The target is the putative mRNA interferase YoeB.

Target sequence: MIYRIEFSKDAQKVIKKWKKSNLPLFKKLEKLIPELSEHPRTGKGHPEPLKGGNDITYSRHITAQDRIIYDILDEEILVSIIELEGHYNDK

Starting nanobody, numbered sequentially along the chain: QVQLVETGGGLVQPGGSLRLSCTASGFDFEFSAMHWVRQAPGKGLEWLSGINPLPGLRFYADSVKGRFTISRDNAKNTLYLQMNSLQPDDTAVYFCAKRAPGSSRGEFDYWGQGTQVTVSS

In silico complex, binder last:
């Protein structure tokens, strides 16, 4: 089963920034997205459910420093990418 | 408002080809999954193909795999369906479509008026 992919507005902003200023990180993200679509609960980056996420919200590593947070909505056949977390350089 | 406008339909002979276009407006096309569906006379909707926004992974129903190719041009907000080896059972109205977040399986929230494809025997 193949899940469609949607991005939150916050995730879209981060992706646009990475495309401009951190192309290697953007390319790593691009390689993960097919796995979210094809097998959202397994695969690369140590996918794991977040505590308190009702078995819906998962995270995976993009790098050691960066994570993708997403919801798996089986009834809609949807993976909703909520947040792209990284190493914050502002603090 | 979301608008989807399909063009490129017409009459073709069996074995022929057509390329459908879908122009989109009123939403961020670059980050949206997009789909093609069709409705043959007297039948329900049939999902044909989809394309995810990143990196643009393409997926197809078995009935069209190998004959149809979905693609997108994000700079032009346009979705395409290249249809080859058309047969009479491909006769239908073709729609491009998108789902809103929270849509149930098999439902589309937005679609255009459609474009007629007729494959004469």
């Amino acid at each position: 089963m193949i899940y469609r992919i949607e991005f939150s507005k916050d995730a879209q902003k981060v992706i646009k920034k990475w495309k401009k200023s951190n192309l290697p990180l953007f390319k790593k993200l691009e390689k993960l997205i097919p796995e979210l679509s094809e097998h959202p609960r397994t695969g690369k980056g140590h996918p794991e459910p977040l505590k308190g996420g009702n078995d819906i919200t998962y995270s995976r590593h993009i790098t050691a420093q960066d994570r993708i947070i997403y919801d798996i909505l089986d009834e809609e056949i949807l993976v909703s990418i909520i947040e792209l977390e990284g190493h914050y350089n502002d603090k | 408002q979301v608008q989807l406008v399909e063009t490129g339909g017409g009459l073709v002979q069996p074995g022929g080809s057509l390329r459908l276009s879908c122009t989109a407006s009123g939403f961020d096309f670059e980050f949206s999954a997009m789909h093609w569906v069709r409705q043959a006379p007297g039948k329900g909707l049939e999902w044909l193909s989809g394309i995810n926004p990143l990196p643009g992974l393409r997926f197809y129903a078995d009935s069209v795999k190998g004959r149809f190719t979905i693609s997108r041009d994000n700079a032009k907000n346009t979705l395409y369906l290249q249809m080859n080896s058309l047969q009479p059972d491909d006769t239908a109205v073709y729609f491009c479509a998108k789902r809103a977040p929270g849509s149930s399986r098999g439902e589309f929230d937005y679609w255009g008026q459609g474009t007629q494809v007729t494959v004469s025997s």

All structures and all shifts in binding described here are computed predictions, and none has been checked by experiment.

## Candidate 1: R to K at position 58

Replacing R with K at position 58, in the binder's CDR2 loop, is predicted to be harmless. Neither side chain keeps a lasting contact with the target, and the positive charge is preserved. The starting design remains the template, the best design so far on which each candidate is built.

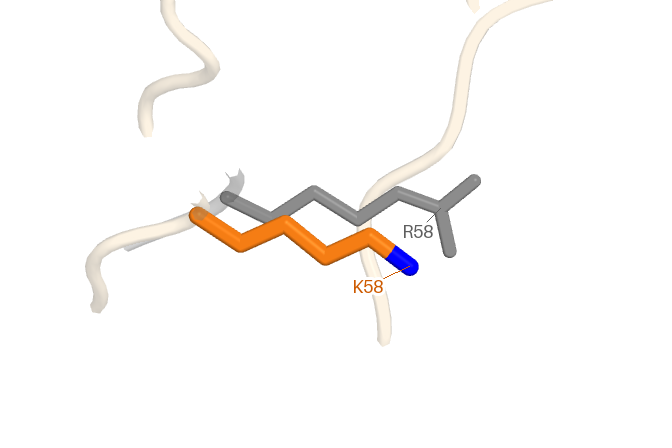
R to K at position 58, with the old side chain gray and the new one orange; target residues, blue in close-ups, are too distant to appear here. These views use one predicted model apiece and draw its polar contacts as dashes; the text follows the consensus of the predictions, so the two can differ.

## Candidate 2: L to T at position 57

The candidate with L to T at position 57, in CDR2, ranks better than the template. Leucine rests against target E38, whereas threonine only brushes target I2, P34, S37 and E38. A small polar side chain may suit the acidic E38 better than a hydrophobic one, although such light contacts do not establish the cause. This candidate becomes the template.

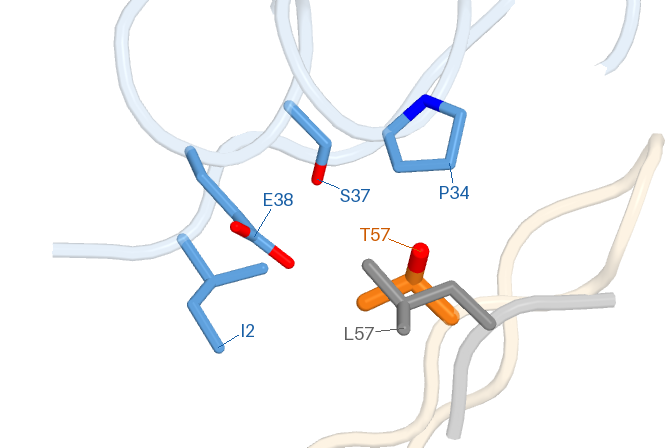
L to T at position 57, with target I2, P34, S37 and E38.

## Candidate 3: L to F at position 54

L to F at position 54, in CDR2, is predicted to impair binding. Leucine sits against a hydrophobic patch formed by target F7, I15 and F26. With phenylalanine, the model cannot place the binder reliably, so the new contacts are unknown. The rigid ring may fit the patch less well, and L54 is kept.

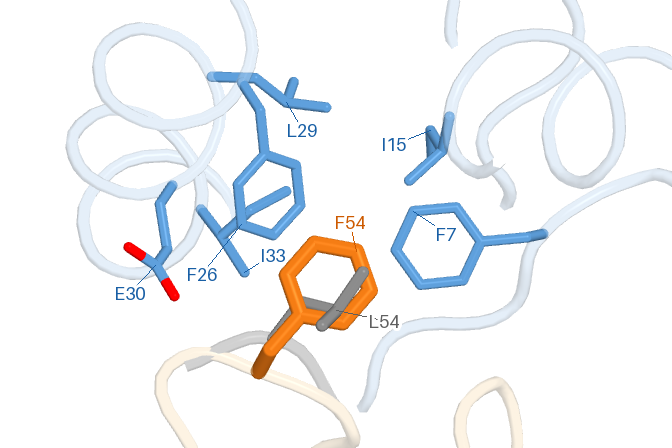
L to F at position 54, among target F7, I15, F26, L29, E30 and I33.

## Candidate 4: N to M at position 52

With N to M at position 52, in CDR2, the nanobody is predicted to bind more weakly. Asparagine lies along target R4 and I5 and forms hydrogen bonds with the backbone of target Y3 and I5, as well as with S37. Methionine touches R4, I5 and S37 but makes none of these bonds, which probably explains the decline.

Nearby, binder L54 shifts from target I15 to I33, and binder P55 leaves target I33 and P34. A new backbone hydrogen bond between binder S103 and target R4 does not compensate, and the template is unchanged.

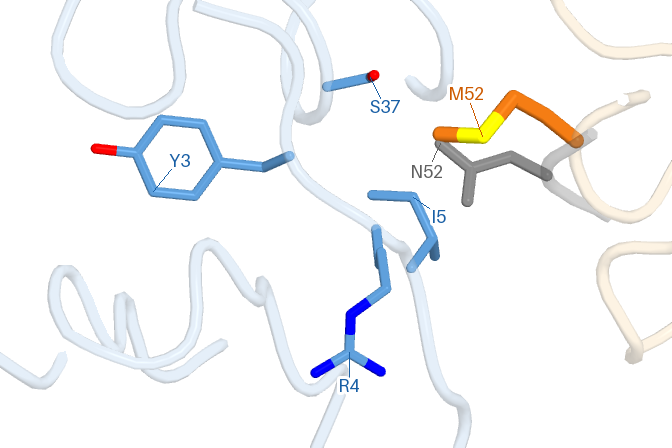
N to M at position 52, beside target Y3, R4, I5 and S37.

## Candidate 5: L to W at position 54

L to W at position 54 ranks worse than the template and is not carried forward. No dependable bound arrangement emerges for this candidate. Tryptophan is largely hydrophobic but much bulkier than leucine, which suggests that size and shape matter against target F7, I15 and F26.

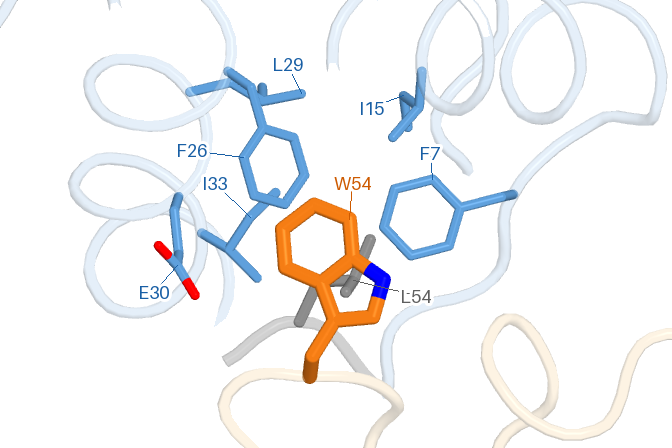
L to W at position 54, among target F7, I15, F26, L29, E30 and I33.

## Candidate 6: R to K at position 58

R to K at position 58, now made on the template containing T57, leaves predicted binding about the same. Again, neither residue engages the target steadily. A backbone hydrogen bond appears between binder S103 and target R4 without evident benefit, and the template keeps R58.

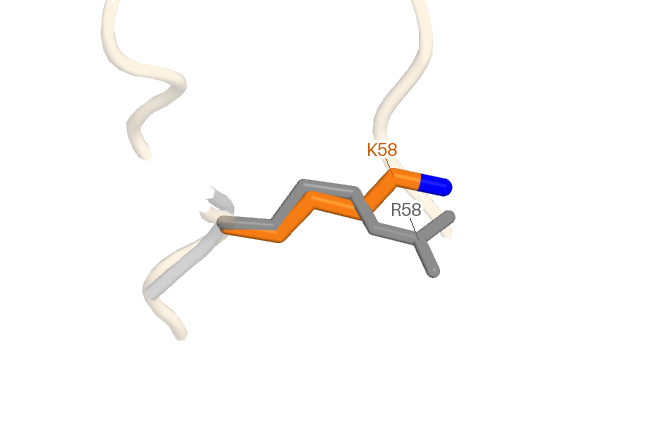
R to K at position 58, with no target residue near enough to be shown.

## Candidate 7: S to T at position 104

S to T at position 104, in CDR3, is predicted to be harmless. Both residues lie against target E76, so the added methyl group seems to be accommodated without contributing anything new. The template retains S104.

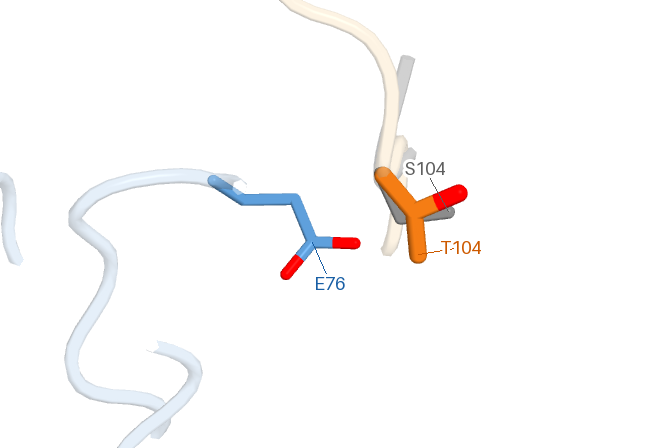
S to T at position 104, next to target E76.

## Candidate 8: L to R at position 54

L to R at position 54 makes the nanobody far less likely to bind, by the model. Its placement on the target is too uncertain to assign contacts. A plausible cause is that arginine brings both length and charge to the nonpolar patch of target F7, I15 and F26, where shedding water from a charged group would be costly. L54 stays.

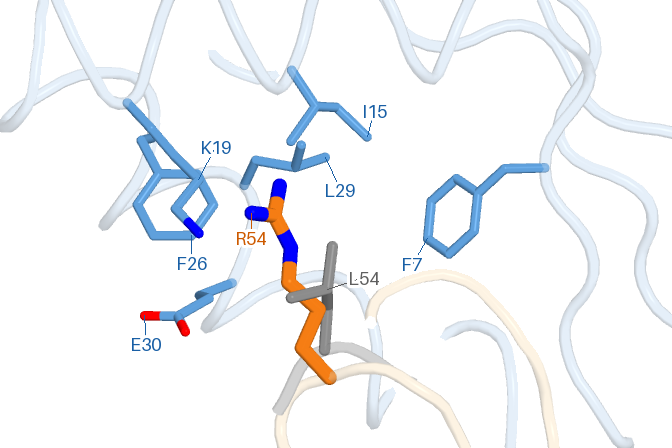
L to R at position 54, overlaid on the template's pose, with target F7, I15, K19, F26, L29 and E30.

## Candidate 9: N to W at position 52

N to W at position 52 is predicted to be harmful. Tryptophan contacts target I2, R4 and I5 but gives up asparagine's hydrogen bonds to the target backbone and S37. Binder P53 also loses target I5, while binder S103 gains a backbone hydrogen bond to target R4. A larger surface appears to be a poor substitute for well-placed polar bonds, and N52 is kept.

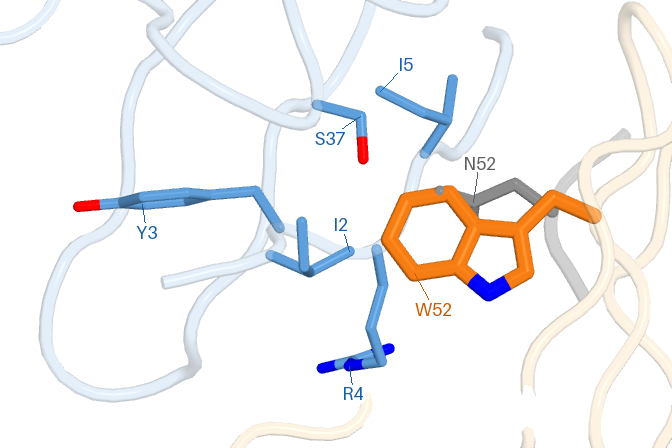
N to W at position 52, with target I2, Y3, R4, I5 and S37.

## Candidate 10: R to E at position 99

With R to E at position 99, in CDR3, the nanobody is predicted to bind much more tightly. The original arginine holds a positive charge close to that of target R4. Glutamate forms a salt bridge with R4 instead, and turning repulsion into attraction is the likely source of the gain.

Elsewhere, binder T57 settles against target E38 with a hydrogen bond, and binder S103 gains a backbone hydrogen bond to target R4. Binder L54 loses target I15, and binder P55 loses target I33 and P34, but these losses appear to be outweighed. This candidate, carrying T57 and E99, becomes the template.

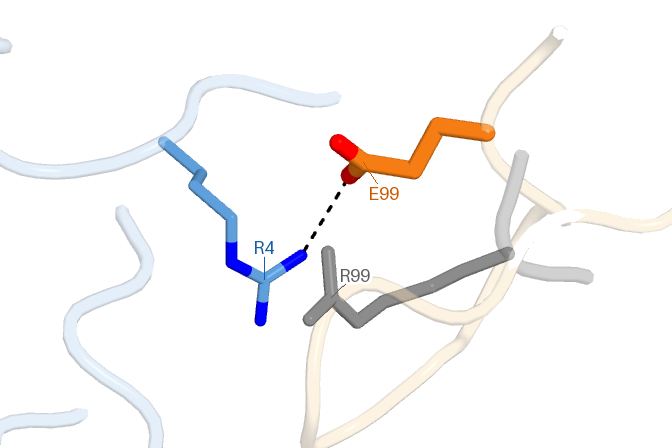
R to E at position 99, beside target R4.

## Candidate 11: S to R at position 103

S to R at position 103, in CDR3, is predicted to improve binding. Serine offers only a backbone hydrogen bond to target R4. Arginine makes a backbone hydrogen bond to target E6, lies against target D71, L73 and L78, and forms a salt bridge with D71. It probably suits this site because its aliphatic stem can cover the leucines while its charged tip meets the aspartate. Binder R105 also gains a hydrogen bond to the backbone of target E75. R103 joins T57 and E99 in the template.

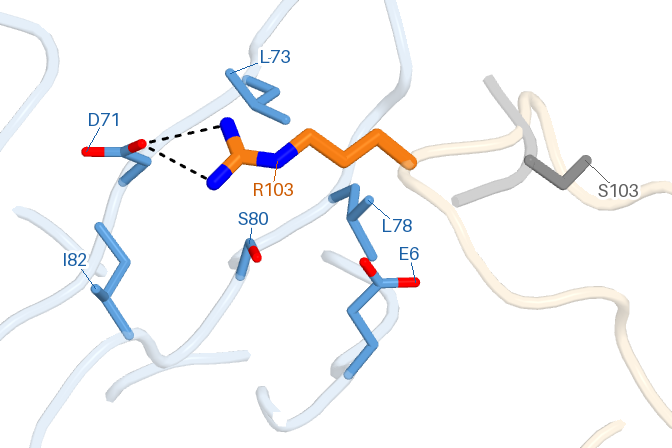
S to R at position 103, with the previous binder overlaid on the new pose, near target E6, D71, L73, L78, S80 and I82.

## Candidate 12: P to F at position 53

P to F at position 53, in CDR2, ranks far worse and is dropped. Proline fits against target I5 and F7, whereas phenylalanine merely grazes target F7 and K19. The neighboring binder N52 loses its contact with target R4 and its hydrogen bonds to the backbone of Y3 and I5.

New contacts from binder L54 to target F26 and E30, and from binder P55 to target I33, do not make up the difference. The compact, rigid proline may hold the loop in the shape that N52 needs.

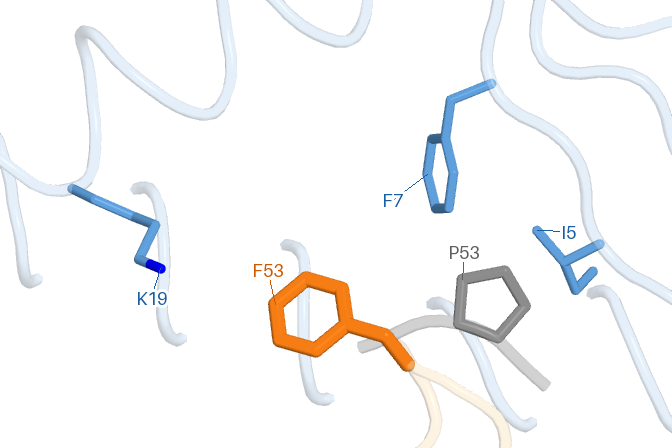
P to F at position 53, with target I5, F7 and K19.

## Candidate 13: F to S at position 59

F to S at position 59, in CDR2, is predicted to weaken binding. The phenyl ring covers target I2, Y3 and R4, while serine seems too short to maintain any contact. CDR3 is also affected: binder E99 fits less closely against target R4, and binder R103 loses its bonds to target E6 and D71, though it now touches E76. The template keeps F59.

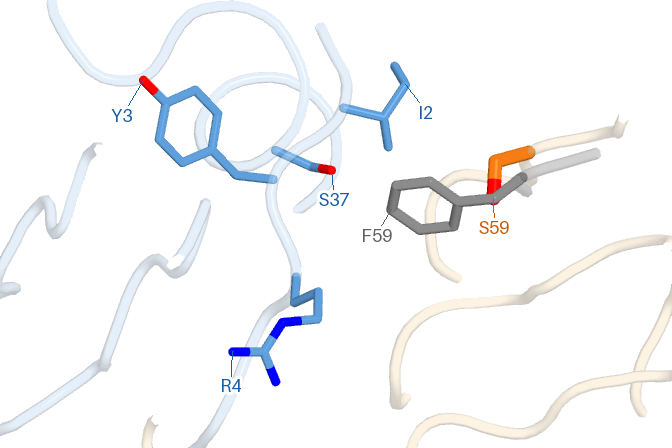
F to S at position 59, with target I2, Y3, R4 and S37.

## Candidate 14: E to T at position 99

E to T at position 99 is predicted to be very harmful. The salt bridge to target R4 disappears, and threonine has only glancing contact with target R4 and E6. Binder R103 also loses its salt bridge to target D71, while binder P55 and F59 lose target E30 and Y3, respectively. A neutral residue thus seems insufficient here, suggesting that attraction to R4 matters beyond the relief of repulsion. E99 is retained.

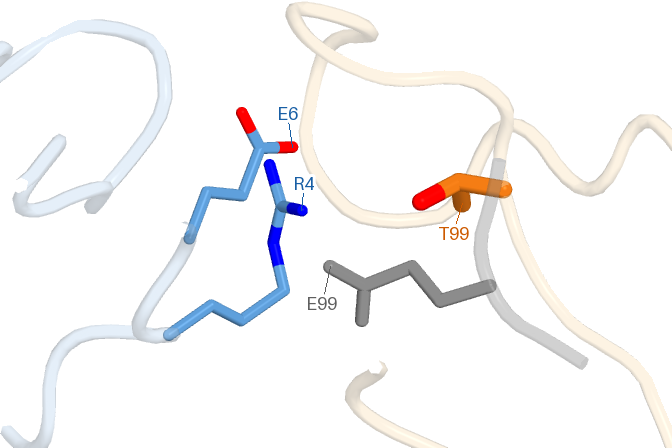
E to T at position 99, near target R4 and E6.

## Candidate 15: F to I at position 59

The candidate with F to I at position 59 is less likely to bind, by the model. Isoleucine still reaches target I2 but no longer Y3 or R4. Backbone hydrogen bonds from binder R103 to target E6 and from binder S104 to target R4 are also lost. Hydrophobic character alone apparently cannot replace the broad aromatic ring, so F59 stays.

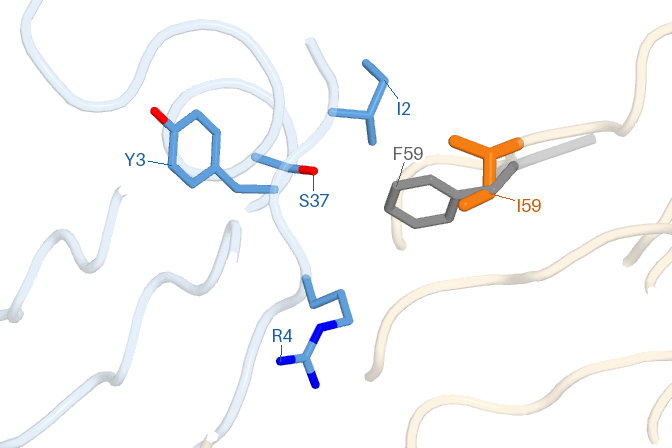
F to I at position 59, with target I2, Y3, R4 and S37.

## Candidate 16: N to S at position 52

N to S at position 52 ranks worse than the template. Serine touches target I5 but reproduces none of asparagine's hydrogen bonds. Binder T57 moves from target I2 to S37, and binder F59 loses target R4. Since small polar and larger hydrophobic replacements all fall short, the reach and bonding pattern of the amide are probably what count. N52 is kept.

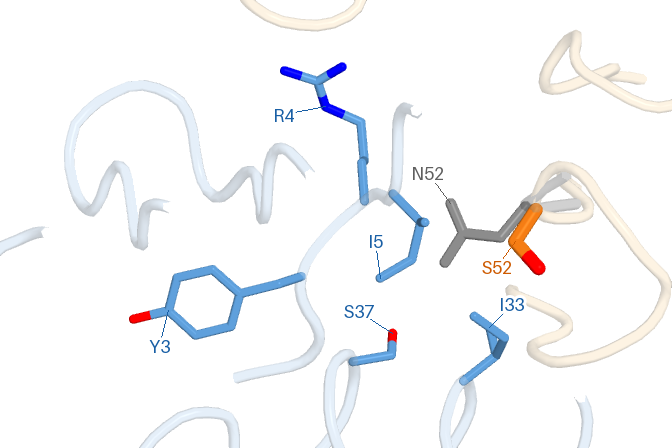
N to S at position 52, with target Y3, R4, I5, I33 and S37.

## Candidate 17: R to Q at position 105

R to Q at position 105, in CDR3, is predicted to impair binding. Arginine rests on target E75, forming a salt bridge with its side chain and a hydrogen bond with its backbone. Glutamine only skims target R4, E75, E76 and I77. Binder F59 also loses target R4, and binder R103 loses its bonds to target E6 and D71. Removing a positive charge beside this acidic loop is a likely cause, and the template is unchanged.

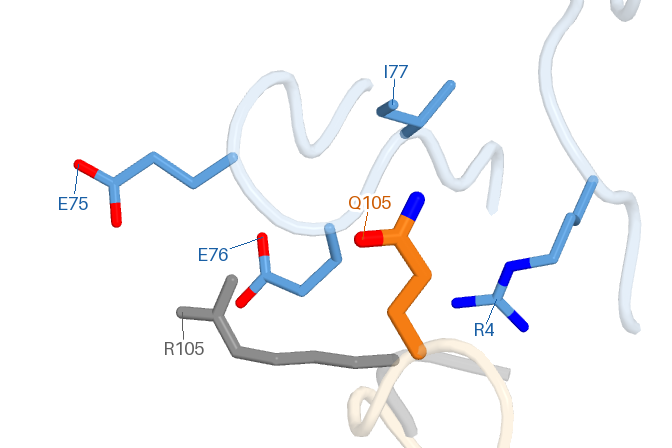
R to Q at position 105, with target R4, E75, E76 and I77.

## Candidate 18: R to K at position 105

R to K at position 105 ranks about level with the template. Lysine gives up the bonds to target E75 and lies against target E76 instead. Taken with the glutamine result, this suggests that positive charge near the loop matters more than any particular bond to E75. The template keeps R105.

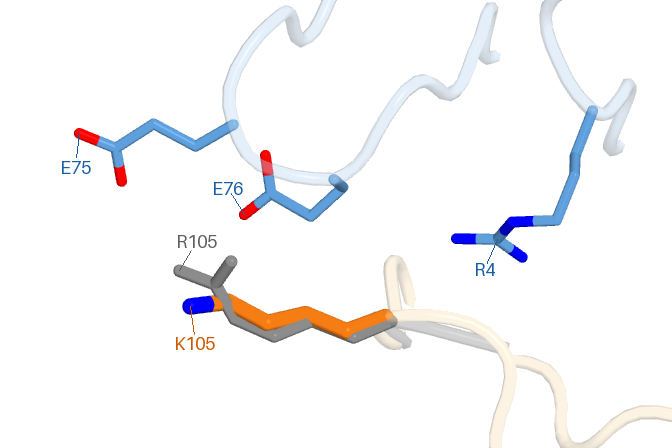
R to K at position 105, with target R4, E75 and E76.

## Final design and target preferences

The best design overall is candidate 11, which combines L to T at position 57, R to E at position 99 and S to R at position 103. It ranks far better than the starting nanobody, and its interface is predicted with confidence.

Final sequence: QVQLVETGGGLVQPGGSLRLSCTASGFDFEFSAMHWVRQAPGKGLEWLSGINPLPGTRFYADSVKGRFTISRDNAKNTLYLQMNSLQPDDTAVYFCAKEAPGRSRGEFDYWGQGTQVTVSS

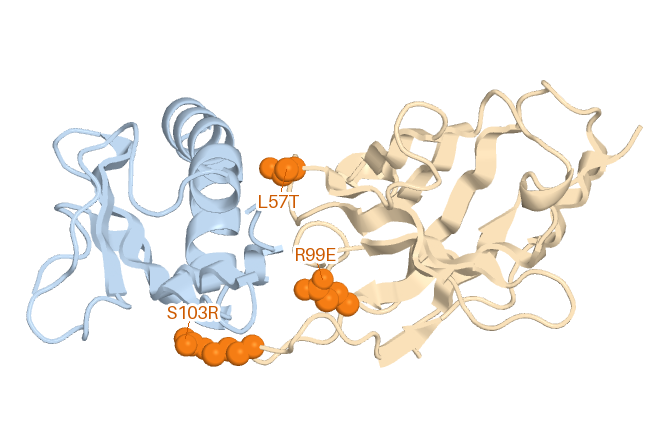
The final complex, with the target pale blue, the binder pale orange and the side chains that differ from the start as orange spheres.

The predictions favor a binder that grips the target's I2 to F7 segment with both CDR2 and CDR3. In CDR2, they favor asparagine at 52 for hydrogen bonds to the target backbone, proline at 53, a medium-sized aliphatic leucine at 54 against target F7, threonine over leucine at 57, and an aromatic ring at 59. In CDR3, they favor complementary charges: glutamate at 99 opposite target R4, arginine at 103 reaching target D71 and the nearby leucines, and arginine or lysine at 105 beside target E75 and E76.

CDR1 completes the modelled interface, although no candidate tests it. Binder D28 and E30 form salt bridges with target K16 and K19, respectively, and binder F31 nestles against target F7, Q12, I15 and K16.

Conservative replacements at binder positions 58 and 104 make little predicted difference. The predictions disfavor bulkier or positively charged residues at 54, a large ring at 53, loss of the amide at 52, smaller side chains at 59, a positive or neutral residue at 99, and loss of the positive charge at 105.